Target, a DUF98 domain-containing protein from the Bacillus cereus group: MHIKEYELSSYGRLVTYTKSSMTELLEIYHNTIIKVNLIRQNTDLPILKVFNTKLPDYFLVREATLESEETGEIFLYAISIVFIEKFQKEVMEDLIKGVEPIGKILDKYKLDTSRKIENVNIYQEEGMAKHLQIGCEDKILGKTYTINSEKEPLFLISEFFPLKKLIE

Starting minibinder: QFSLEAAVALLFFMLESGNVSEVEAVEDFLDELEEEARRRGDEEEEEEIRDLKLVARPVKFFNEGKEQEEEEQ

Folding the sequences together gives this model.
Amino acid sequence: MHIKEYELSSYGRLVTYTKSSMTELLEIYHNTIIKVNLIRQNTDLPILKVFNTKLPDYFLVREATLESEETGEIFLYAISIVFIEKFQKEVMEDLIKGVEPIGKILDKYKLDTSRKIENVNIYQEEGMAKHLQIGCEDKILGKTYTINSEKEPLFLISEFFPLKKLIE
Amino acid sequence: QFSLEAAVALLFFMLESGNVSEVEAVEDFLDELEEEARRRGDEEEEEEIRDLKLVARPVKFFNEGKEQEEEEQ
Repeated sequence: MHIKEYELSSYGRLVTYTKSSMTELLEIYHNTIIKVNLIRQNTDLPILKVFNTKLPDYFLVREATLESEETGEIFLYAISIVFIEKFQKEVMEDLIKGVEPIGKILDKYKLDTSRKIENVNIYQEEGMAKHLQIGCEDKILGKTYTINSEKEPLFLISEFFPLKKLIE
Repeated sequence: QFSLEAAVALLFFMLESGNVSEVEAVEDFLDELEEEARRRGDEEEEEEIRDLKLVARPVKFFNEGKEQEEEEQ
């Protein structure tokens, strides 16, 4: 399915194409505080130990939803890969804690980063629908992007939104 | 055919190199391995495979975008 088949609302276009902090956009647009609901996180993927060396923590994987602290409305479901070795210890520790949105951590430490949108597509998947608390046949907009510093990727993130909230 | 070790090595290679062409094959194989672990009742292995599948998903979506760019050129 292709994004061009849908007429995005003003909100839908902002969410889909912004290269700014998604957390900040959602807080401003919805006039609410965003809560991270951490579903799963792993910094030491046991299966990677098959390389017959002590594997460093090359990356962290995080599965979470972003939701309104006030109403409980779920705005997006996200899967984030963090190339954790590239961060100073204090930044790494905050990322590992998993309680703050990634965008707020980047702002807190004033990291000079840029975002590149790598893919925007339409999906229909029961697992995502369950995390978004929508119908299993409901369509989902997926946005995949990298966050980079000096052309080096620091994050690979996929964010998923109920499509019906993004169209006119 | 992938072994679990081969799937892990390939996924790591794809993340480090940016060459992600095999991600769908890895994802399909991880689905098979997860089902096998479930049938054996091996909950620890099932969870490990699920975490690896979680890593593969953004890589797959990145690859889809890369393929779309190549088709448009």

All structures and binding effects described here are computed, not measured.

## Candidate 1

Is the binder with E5V + F62E predicted to improve on the running best, the starting design?

Prediction: No, a large step backward. Binder E5 originally rests against target V50, and binder F62 against target E118 and L156. The variant has no reliable pose. Glutamate beside E118 could be repelled, but neither change is tested alone.

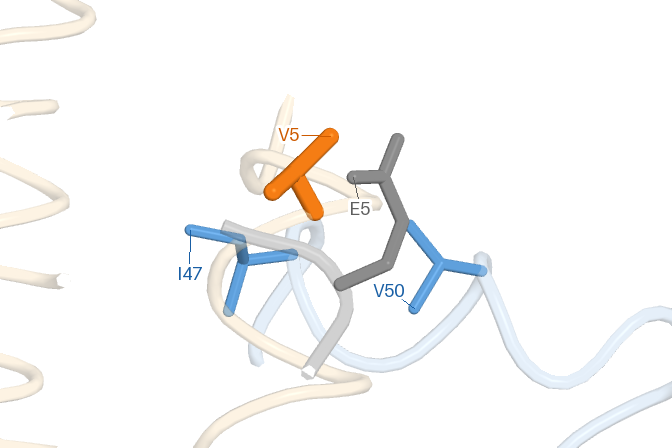
E5V laid onto the earlier pose, with the old side chain gray, the new one orange, and target I47 and V50 blue. In every panel, a dashed line is a polar contact in that particular model; a bond that most other predictions lack is treated as absent in the text.

## Candidate 2

How does D51R + V55W compare with the running best?

Prediction: It probably underperforms badly. Binder D51 forms a salt bridge with target R40 and a hydrogen bond to N42, while binder V55 nestles against target F59, V61 and I81. No convincing complex emerges. Charge reversal, crowding by tryptophan, or both may be responsible.

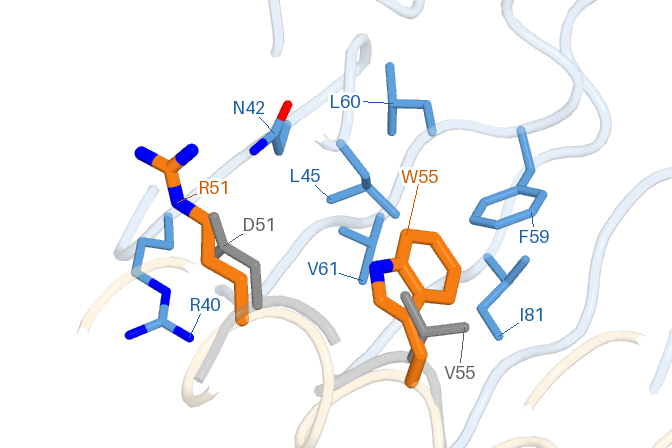
D51R + V55W laid onto the earlier pose, near target R40, N42, F59, V61 and I81.

## Candidate 3

Is R57L + G65H expected to bind more or less avidly than the running best?

Prediction: Less avidly. Binder L57 keeps the contact with target I79 and adds Y123 and F160, but gives up arginine's salt bridge to target E125. Binder H65 leans on target E118 and N119, which glycine only grazed. The added packing may not repay the lost charge pair, though the two effects cannot be separated.

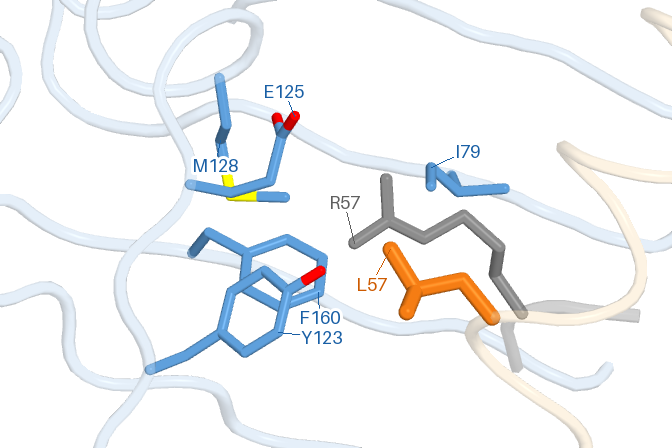
R57L with target I79, Y123, E125 and F160.

## Candidate 4

Is P58V positive, negative or null for predicted affinity?

Prediction: Negative, most likely. Binder P58, in the third helix, sits against target I79, I81 and L156; valine reaches only the isoleucines. Proline's compact ring, or its effect on the helix, may suit this hydrophobic surface better.

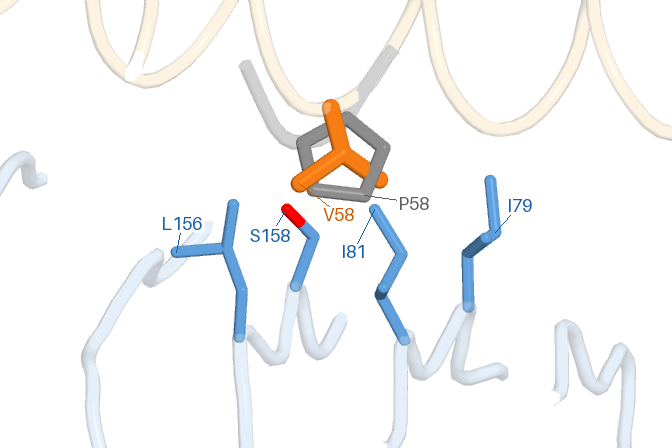
P58V with target I79, I81, L156 and S158.

## Candidate 5

Would E64I make the binder better?

Prediction: Probably not; it looks far worse. Binder E64 hydrogen-bonds to target N119 and Y123. Isoleucine's side chain can make neither bond, which plausibly explains why the variant finds no dependable pose.

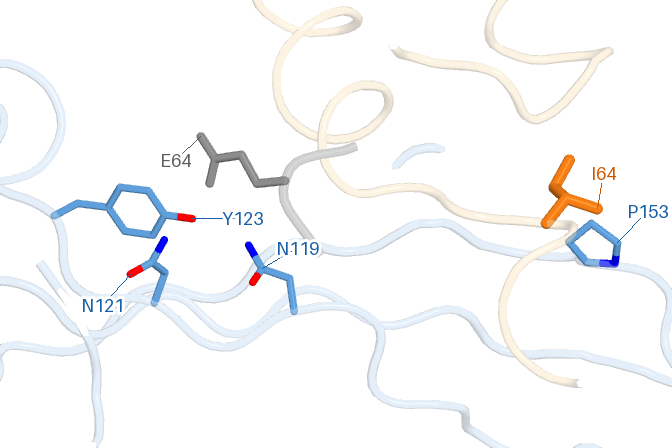
E64I laid onto the earlier pose, near target N119, N121 and Y123.

## Candidate 6

After P58V + F61G, is binding predicted to be more or less avid?

Prediction: Apparently neither; it looks about unchanged. Binder F61 lies against target Y123, M128, T144 and F160, with a backbone hydrogen bond to N119. Glycine only brushes N119 and T144. However, the pose shifts: binder V58 reaches target L156, and binder R57 gains target F160. Removing the ring may allow a compensating fit. Neither change is kept.

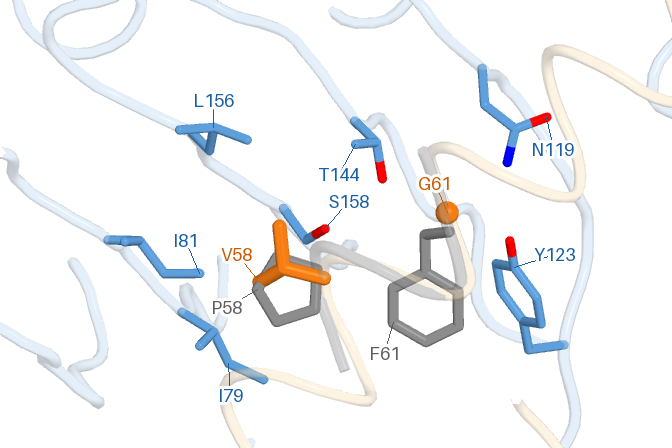
P58V + F61G with target I79, I81, N119, Y123, T144 and L156.

## Candidate 7

Is D51F predicted to improve on the running best?

Prediction: No, a large step backward, with no trustworthy pose. Phenylalanine cannot reproduce binder D51's bonds to target R40 and N42. Together with candidate 2, this suggests that the site wants a small, acidic side chain.

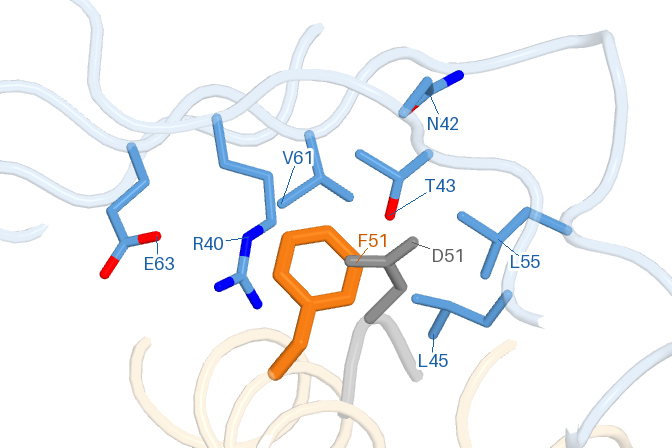
D51F with target R40, N42 and L45.

## Candidate 8

How does E64Q affect the binder relative to the running best?

Prediction: It probably underperforms. Binder Q64 keeps the hydrogen bond to target Y123 but loses the one to N119. Glutamine has glutamate's length, so the carboxylate's two acceptor oxygens seem to matter. Retaining some polar contact may explain why it fares better than isoleucine.

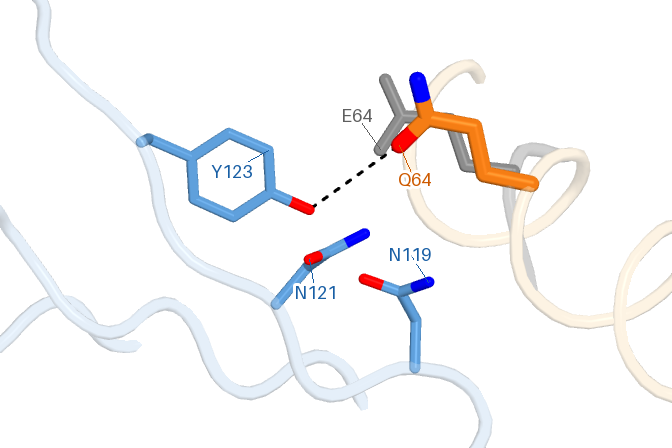
E64Q with target N119, N121 and Y123.

## Candidate 9

Should E16P + L54A bind more or less avidly than the running best?

Prediction: Far less avidly. Binder L54 covers target V61, E63 and I79, whereas binder E16 has no lasting target contact. The variant cannot be placed with confidence. Alanine could leave a hollow, and proline could disrupt the first helix; either might be the cause.

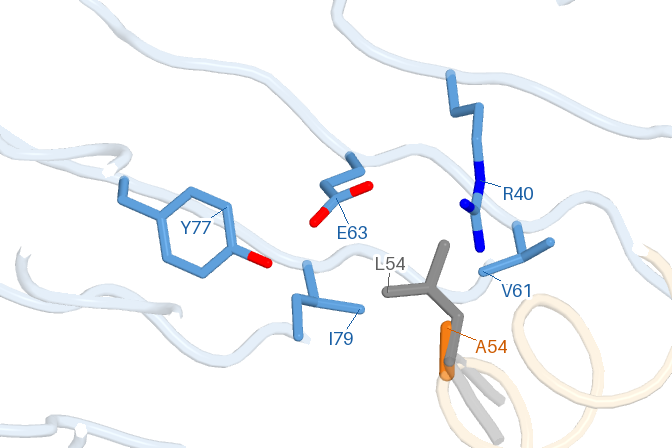
L54A laid onto the earlier pose, near target V61, E63 and I79.

## Candidate 10

Does F61L rate as positive, negative or null for computed affinity?

Prediction: Positive, most likely. Binder L61 preserves the backbone hydrogen bond to target N119 and the packing against Y123, T144 and F160, giving up M128. In the first helix, binder F2 and A9 gain target L48, and binder V8 gains target F59. A smaller hydrophobic side chain may let the whole binder settle better. F61L is carried forward as the running best.

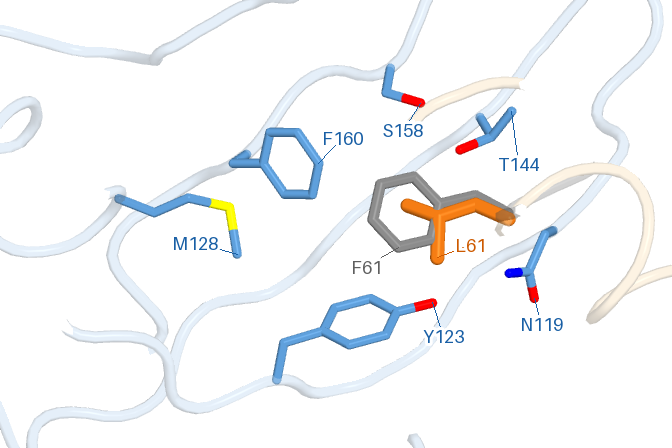
F61L with target N119, Y123, M128, T144 and F160.

## Candidate 11

Would L61F + E64D give a better binder?

Prediction: Probably not; it looks much worse. Binder F61 regains target M128, but its backbone bond to N119 disappears. Binder E64 bonds to target N119, N121 and Y123 in the running best; D64 merely skims N119. Aspartate seems too short despite its charge, although undoing F61L probably contributes too.

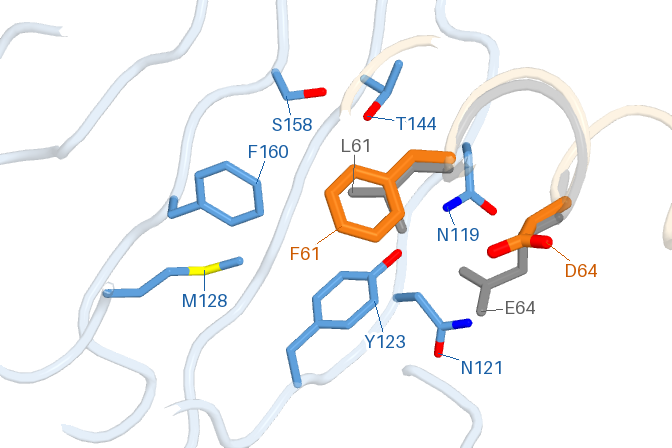
L61F + E64D with target N119, N121, Y123, M128 and F160.

## Candidate 12

After E47D + E69R, is the target predicted to be bound more or less avidly?

Prediction: More avidly, it seems. Binder E69 has no stable contact, but R69 forms a salt bridge with target E118 and a hydrogen bond to its backbone. Binder D47 loses the backbone hydrogen bond that E47 made to target R40. Elsewhere, binder E5 gains a backbone-to-backbone bond with target L48. The new charge pair is an attractive explanation, but neither change is isolated. Both join F61L in the running best.

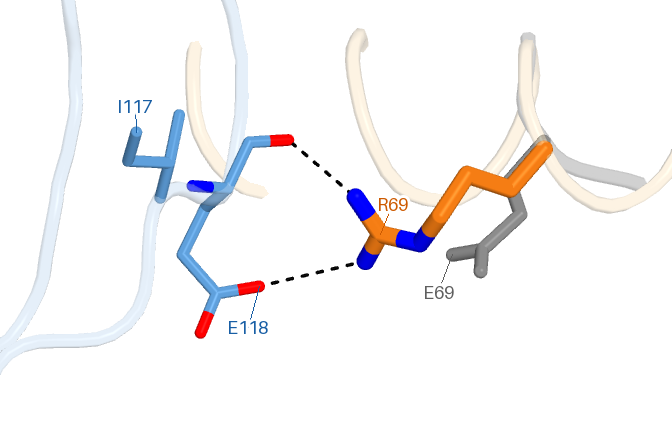
E69R with target I117 and E118.

## Candidate 13

Is R50K + P58V an expected improvement on the running best?

Prediction: No, a large step backward. Binder K50 still touches target R40, without arginine's close approach of like charges. Binder V58 keeps target I79, I81 and L156 but loses S158, and binder E5's backbone bond to target L48 goes. The local differences look too modest to explain the drop, and the blame cannot be divided.

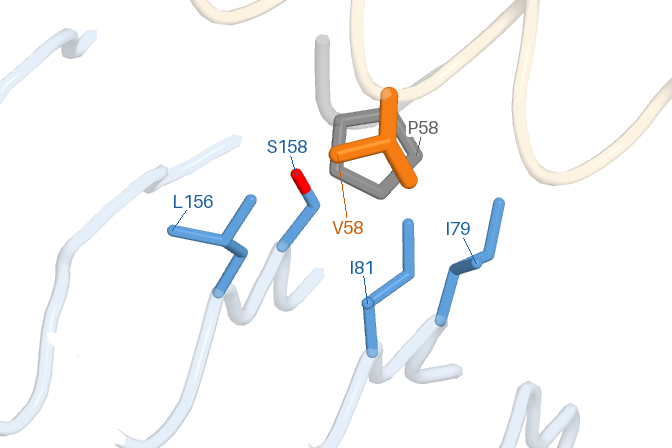
P58V with target I79, I81, L156 and S158.

## Candidate 14

How does F62R measure up against the running best?

Prediction: It probably underperforms by a wide margin. Binder R62 touches target E118 and L156, as phenylalanine does, but gains no salt bridge. Binder E5 also loses its hold on target P46 and L48. With candidate 1, this suggests that a charged group of either sign is a poor substitute for the ring beside target L156.

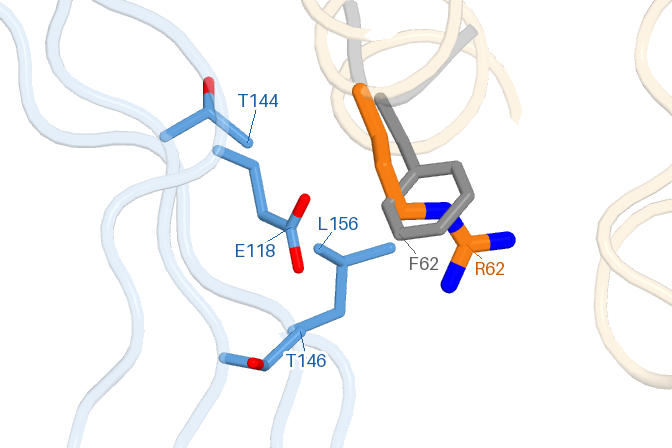
F62R with target E118, T144, T146 and L156.

## Candidate 15

Is D47E + P58V predicted to bind more or less avidly than the running best?

Prediction: Much less avidly. Binder E47 recovers its backbone hydrogen bond to target R40, but binder V58 loses target L156 and S158, and binder E5 parts from target P46 and L48. Candidate 4 makes valine a suspect, though reversing E47D may also cost something.

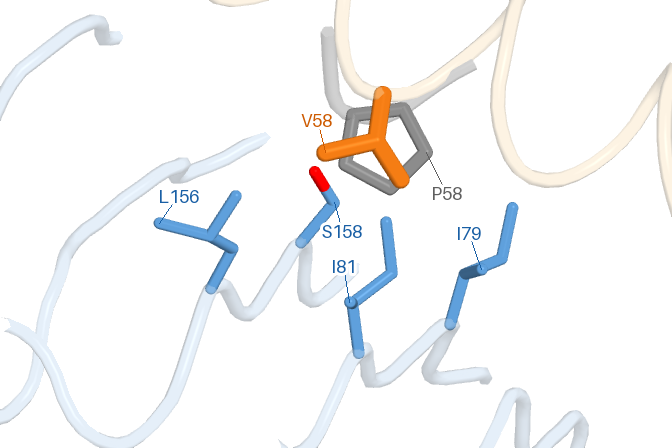
P58V with target I79, I81, L156 and S158.

## What the predictions favor

The overall best is candidate 12, carrying E47D + F61L + E69R. It has a confidently modelled interface and is predicted to be far better than the start.

Final sequence: QFSLEAAVALLFFMLESGNVSEVEAVEDFLDELEEEARRRGDEEEEDEIRDLKLVARPVKLFNEGKEQREEEQ

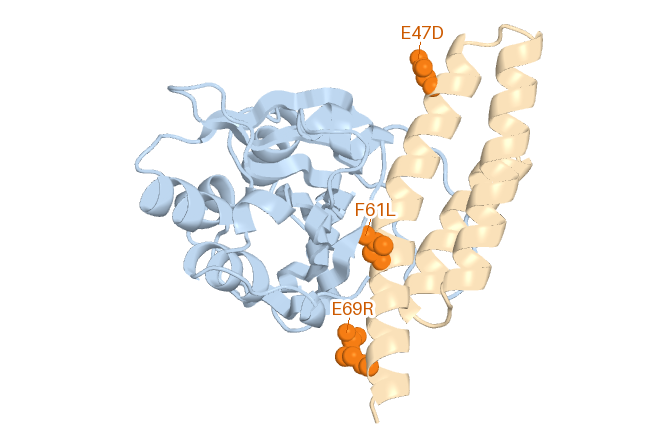
The final complex, with the target pale blue, the binder pale orange, and side chains that differ from the start as orange spheres.

The predictions favor a hydrophobic helix face against the target's strands. Binder L54, V55 and P58 cover target F59, V61, I79 and I81, while binder F62 meets target L156. At binder position 61, leucine does better than phenylalanine against target Y123, T144 and F160. From the first helix, binder F2, E5, V8 and F12 add packing around target I47, L48 and F59.

Around this core, they favor polar partners with the right charge and reach: binder D51 for target R40 and N42, and binder E64 for target N119, N121 and Y123. Binder arginines at 57 and 69 pair with target E125 and E118, though their individual value is untested.

The changes to avoid are bulky, non-acidic residues at binder position 51, a charge at 62, and a neutral or shorter side chain at 64. Valine at 58 never brings a predicted gain and breaks even only alongside F61G, in a shifted pose.